Side-chain fit between a minibinder and the copper chaperone PCu(A)C

The starting design is a helical minibinder of 83 residues, modelled against the strands and adjoining loops of the copper chaperone PCu(A)C from Betaproteobacteria. All structures and outcomes described here are computed predictions, and none rests on a measurement.

Target sequence: MKKLLITTLLAVTASAWAQSPASVEIKDPWVRATVAQQRATGAFMQLTAKTDSKLVEVKSPVAGVAEIHEMAMDNDVMKMRQIPGLALPAGKAVDLKPGGYHVMLLDLKAQVKAGDVVPVTLVFEGKDGKRESAEIKAPVRPLNSAAAMGGMKPEMKGDMKPAEAHKH

Starting binder: SHEEVIKEILKESGLPKEDQLKILDAIEAGAKHPEQLDEKFREIKSEHTRDILDFVFMYVRGNKMSDEEIKEIVKNLKEYLNQ

Predicted starting complex, target first:
Amino acid sequence: MKKLLITTLLAVTASAWAQSPASVEIKDPWVRATVAQQRATGAFMQLTAKTDSKLVEVKSPVAGVAEIHEMAMDNDVMKMRQIPGLALPAGKAVDLKPGGYHVMLLDLKAQVKAGDVVPVTLVFEGKDGKRESAEIKAPVRPLNSAAAMGGMKPEMKGDMKPAEAHKH
Amino acid sequence: SHEEVIKEILKESGLPKEDQLKILDAIEAGAKHPEQLDEKFREIKSEHTRDILDFVFMYVRGNKMSDEEIKEIVKNLKEYLNQ
């Protein structure tokens, strides 16, 4: 019998994947609203991995292509470039924010409007090479100031009925 | 056109005219002297204005706009805002 049967048995003992799961906390996900003619936008969030991990793939049904990008100073020139993966050191919050690392959503199938919710799939790779994915629902922030101020969430705006409460 | 997109981003931002002009100045400065963009980011205290500057910059770089094209667009949009 061939070595492949033993390899199949090792796949049954795939508890090796359970020994090194990438457990990544995802905080404050959001997507920037586009104007009608735009075919690209950014997605932003904070990632904190439990163990040393890497963000290796991003995708969303709203975009034909999704990429991990960085804004970096190179010879005193600010450049934006795709990177194959983003390191997530254990216990350290890694920000994907304007002016830094971010997800690019390219080839948008339609305008991304304020109030939309964009599903984003993140694929993480642990030190053992095993991959885990997480799906998030990123609210789309408007370009104007009311909902774009990070401390004022759309929930607060949507729950506010001050005219009703104050009329009485 | 790229000009129409940038104009609409600034319009939809709801930013005061003064902040829209700061964004245009920063984009033009960053096109010629990229080190100046980082300085312009630090000079802008409003997070909202910095976020919109970043978005316009992503658009400019994502479309690989030339320095000459950026200068012309900035000139046109400043004239529009100051009329």

Helix 4 supplies much of the interface. Its F57 and M58 meet a nonpolar patch formed by target M71, M80 and M104, while D51 pairs with target R32, H48 and I52 meet target L143, and F55 lies among target R32, Q38, T41 and L143. Helix 1 rests against the target loop bearing V35 and Q38, and helix 3 lies near target M73, D76 and V77. Each candidate is compared with the parent, the best design up to that point, and only improvements are carried forward.

The substitution G14Y, in a binder loop, is predicted to be harmful. Tyrosine rests against target N144, which glycine only grazed, but the binder shifts and its D38 leaves target M73. The local contact may not repay that displacement.

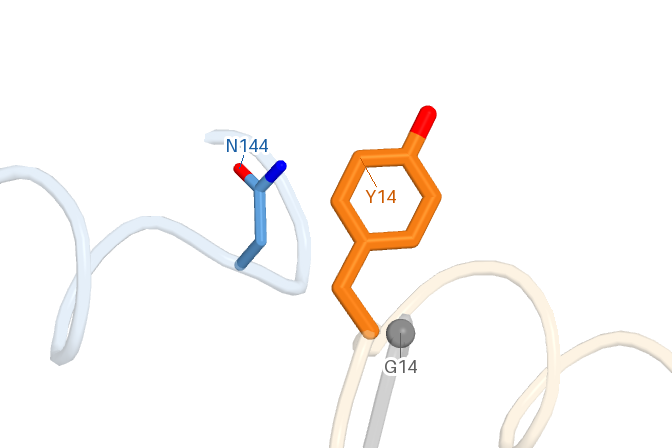
G14Y beside target N144, with the old residue in gray, the new in orange and the target in blue. Throughout, dashed lines are the polar contacts of just the one model drawn; a bond that most other predictions lack is treated as absent in the text.

H48Y/D51W, in helix 4, brings a large predicted loss. In the parent, H48 hydrogen-bonds to the backbone of target L143 and D51 forms a salt bridge with target R32. The candidate cannot be placed reliably. Lost charge pairing and added bulk are plausible causes, but the two substitutions cannot be judged separately.

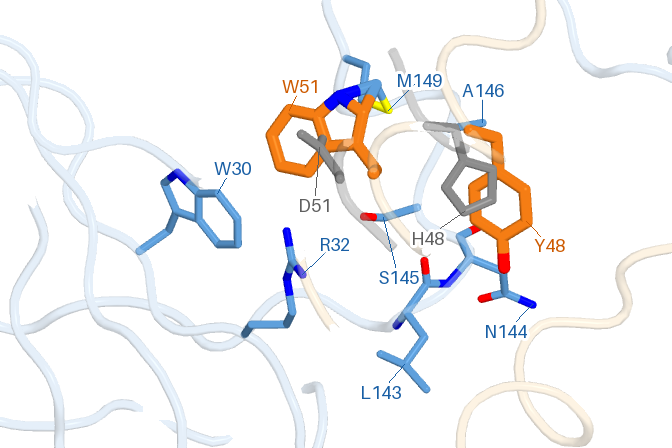
H48Y/D51W with nearby target residues, including R32, L143, N144 and S145.

In helix 1, V5I/I9W is computed to be strongly unfavorable. The parent's I9 fits against target V35 and Q38, with V5 at the edge of the same loop. No dependable arrangement emerges for the candidate. Tryptophan may be too large here, although it is not tested alone.

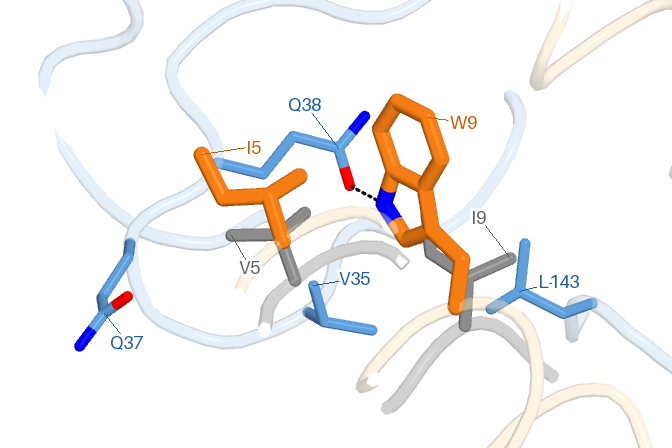
V5I/I9W with target V35, Q37, Q38 and L143.

D54M/R61F, in helix 4, leaves predicted affinity about the same. The binder shifts, and methionine settles against target M71, which aspartate scarcely reached, while position 61 stays marginal to target M80. Neither original side chain makes a firm contact in this parent, so there may be little to lose.

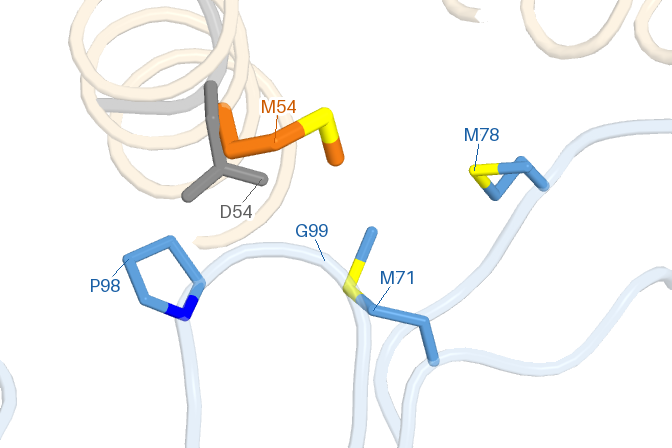
D54M with target M71, M78, P98 and G99.

N76S, in helix 5, is predicted to be harmless. Neither side chain keeps a contact with the target. The binder moves and its M58 reaches target H102, without evident benefit.

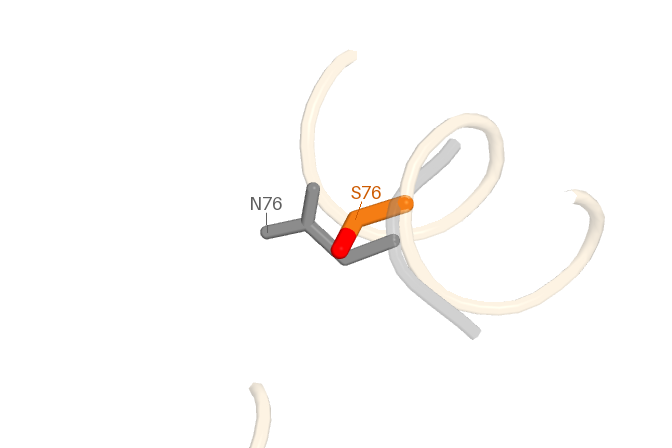
N76S, with no target residue near enough to be drawn.

With F55A, in helix 4, predicted affinity is much higher. Of the ring's target neighbors, R32, Q38, T41 and L143, alanine keeps only R32. The binder resettles, however, bringing F41 to target G99 and M58 to target F44 and H102, while D38 leaves target M73. Binder D54 now forms a salt bridge with target R32. The ring probably held the helix away from a better fit. This candidate becomes the parent.

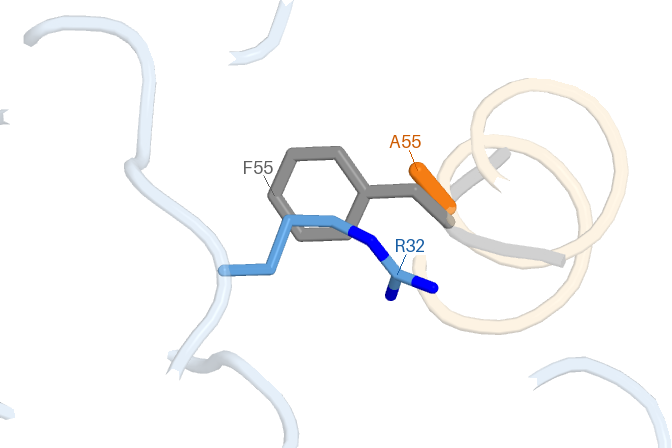
F55A beside target R32, with the old binder laid onto the new pose.

D54Q underperforms this parent in silico. Aspartate both pairs with target R32 and hydrogen-bonds to the backbone of target G99. Glutamine keeps a hydrogen bond to R32 and reaches target M71, but gives up the charge and the backbone bond, which may explain the loss. Binder M58 also parts from target F44.

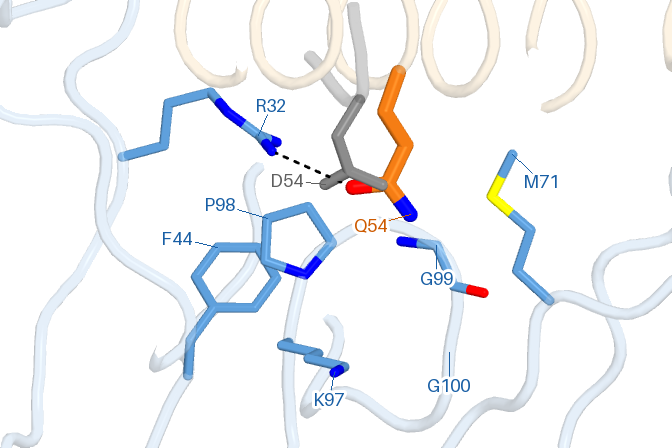
D54Q among target residues including R32, M71, P98 and G99.

E35D, in helix 3, is computed to be neutral. Both acids merely brush target M73. Binder M58 again loses target F44, suggesting that this contact is dispensable.

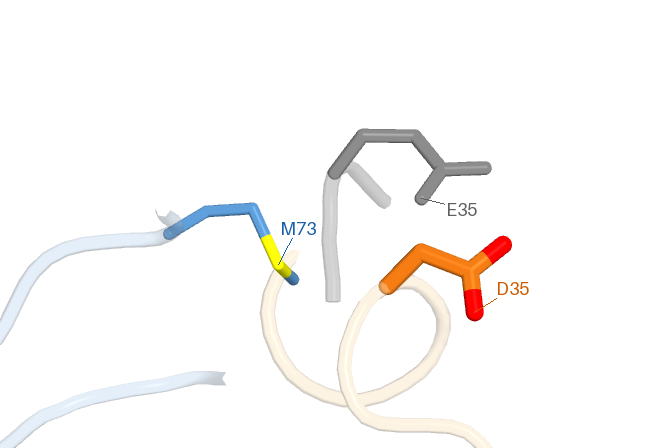
E35D beside target M73.

For D54I, predicted affinity is lower. Isoleucine lies against target M71 and P98 but cannot reproduce aspartate's polar bonds. The binder shifts, and although its S1 gains a backbone hydrogen bond to target Q37, its I9, F41 and H48 lose their respective links to target Q38, G99 and L143. The branched side chain seems to offer too little in exchange.

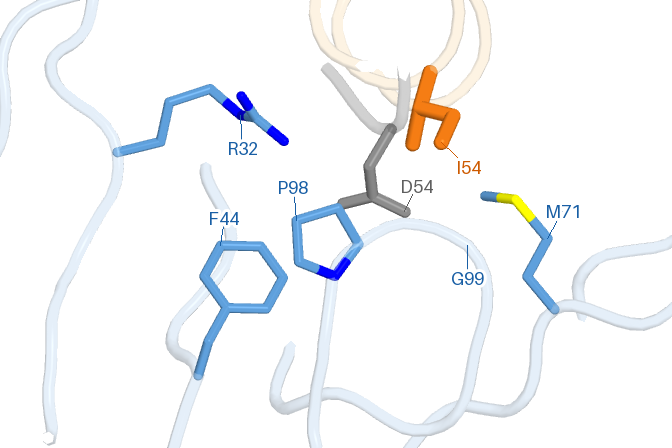
D54I with target R32, F44, M71, P98 and G99.

L37Q/D38G, in helix 3, gives a predicted gain. Glutamine retains leucine's contact with target M78, and glycine makes a main-chain hydrogen bond with the backbone of target D76. In the shifted pose, binder R42 pairs with D76, V5 meets target Q38 and F57 meets target K79, while binder I9, F41 and M58 give up contacts with target Q38, G99 and F44. Removing an acidic side chain may ease the approach to D76, but neither substitution is isolated. Both are carried forward.

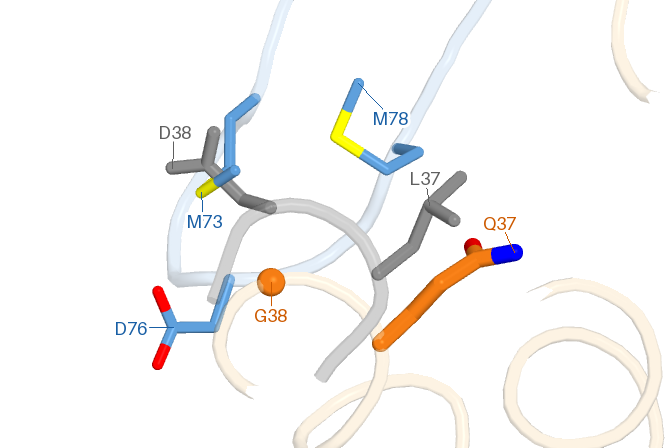
L37Q/D38G with target M73, D76 and M78, the old binder laid onto the new pose.

D54F is predicted to be harmless in this parent. Aspartate's salt bridge and hydrogen bond disappear, and the ring lies across target M71, P98 and G99. Its broad face may compensate in a way that glutamine and isoleucine did not, though those were tested in a different parent. D54 is retained.

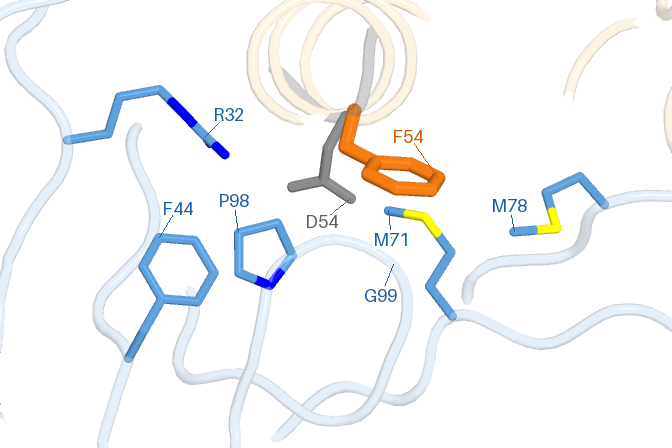
D54F among target residues including R32, M71, P98 and G99.

G62V, in helix 4, outperforms the parent in silico. Glycine hardly reaches target M80 and M104, whereas valine nestles against target A40, M104 and L106, apparently filling a vacant hydrophobic site. Binder M58 adds contacts with target T41 and G42, and D54 fits more closely against target R32, although V5 loses target Q38. The valine joins the parent.

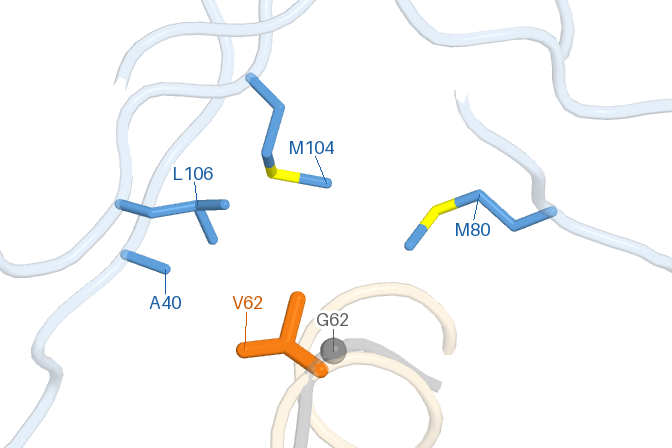
G62V with target A40, M80, M104 and L106.

R50L, also in helix 4, makes no appreciable predicted difference. Arginine has no stable target partner, and leucine only skims target P98. A new contact between binder D51 and that proline brings no clear advantage.

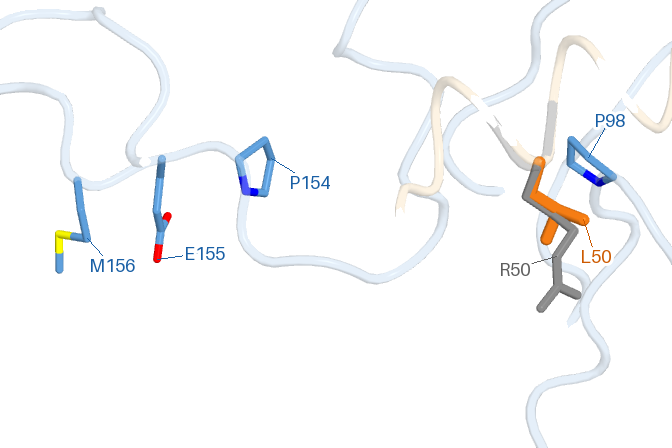
R50L with target P98, P154, E155 and M156.

M58I performs about as well as the parent in silico. Isoleucine keeps target H102 and M104 and trades target T41, G42 and M80 for M71, while binder F57 loses target K79. The patch appears to accept either nonpolar shape.

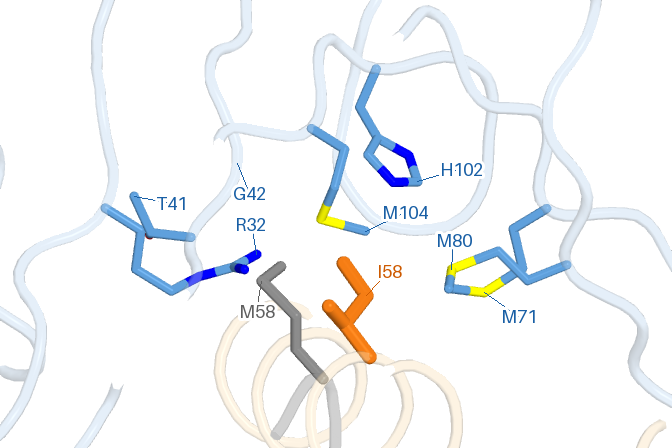
M58I among target residues including M71, M80, H102 and M104.

Predicted affinity is essentially unchanged by E39A, in helix 3. Both residues sit at the fringe of target D76, so the glutamate probably contributes little.

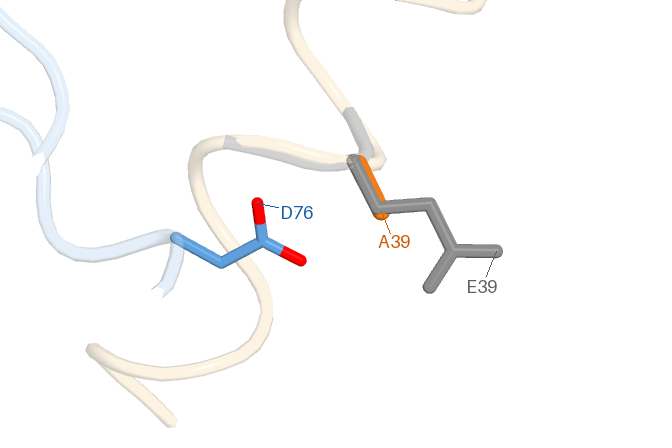
E39A beside target D76.

The charge reversal E35R is computed to be neutral. Either side chain makes only glancing contact with target N75, D76 and V77. Elsewhere, binder Q37 gains a hydrogen bond to the backbone of target M78, and binder R42 loses target M73.

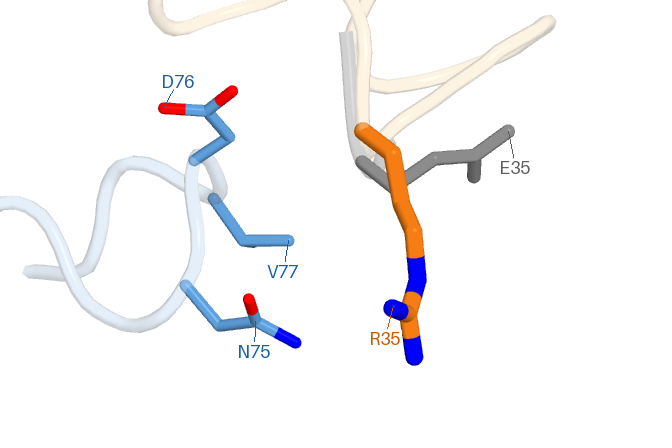
E35R with target N75, D76 and V77.

K45R/I52R is predicted to be harmful. Loop position 45 has no lasting target contact with either residue. In helix 4, R52 still meets target L143 but puts a positive charge near target R32, which loses its salt bridge with binder D54 and its backbone hydrogen bond with binder D51. Repulsion is the likely cause, although I52R is not tested alone.

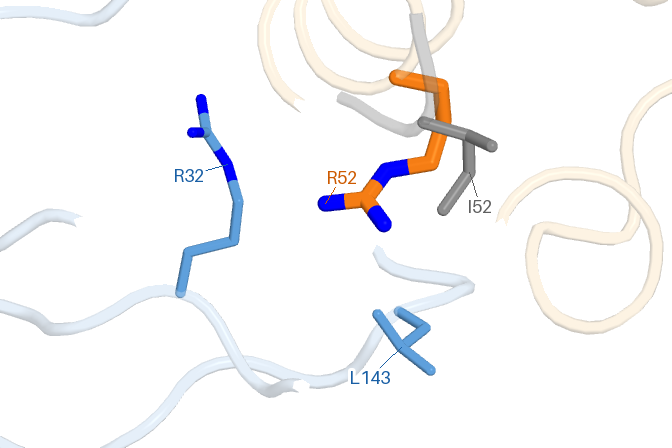
I52R with target R32 and L143.

The best design of the series carries L37Q/D38G/F55A/G62V. It far outperforms the start in silico, and its interface is predicted with confidence.

Final binder: SHEEVIKEILKESGLPKEDQLKILDAIEAGAKHPEQQGEKFREIKSEHTRDILDAVFMYVRVNKMSDEEIKEIVKNLKEYLNQ

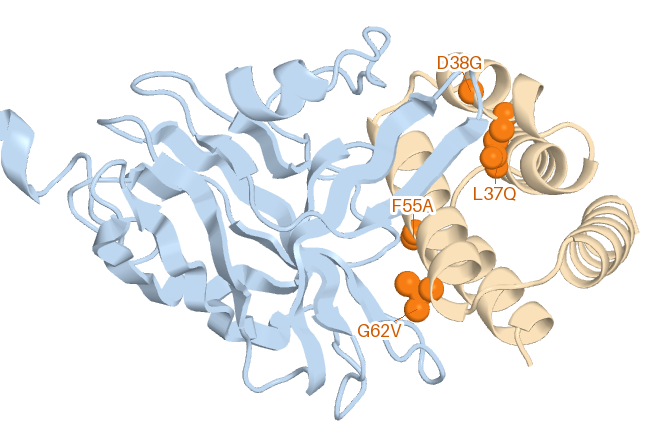
The final complex, with the target in pale blue, the binder in pale orange and the side chains that differ from the start as orange spheres.

The predictions favor a binder whose helix 4 lies close against the target's methionine-rich strands. Nonpolar side chains carry this contact: F57 against target M71, M78 and K79, methionine or isoleucine at 58 against target H102 and M104, and valine at 62 against target A40, M104 and L106. Size has to suit the site, since alanine is much preferred to phenylalanine at 55, while valine is preferred to glycine at 62.

Around this core, the predictions favor acids at binder 51 and 54 facing target R32, with phenylalanine tolerated at 54. Binder H48 and I52 hold target L143, and I9 covers target V35 and Q38. In helix 3, Q37 and G38 together suit backbone pairing with target D76, supported by the positive charge of binder R42. Binder positions 35, 39, 50 and 76 tolerate the substitutions tried. The changes to avoid are tyrosine at 14, glutamine or isoleucine at 54 and, on the evidence of paired substitutions, positive charge beside target R32 and large aromatics at 9 or at 48 and 51.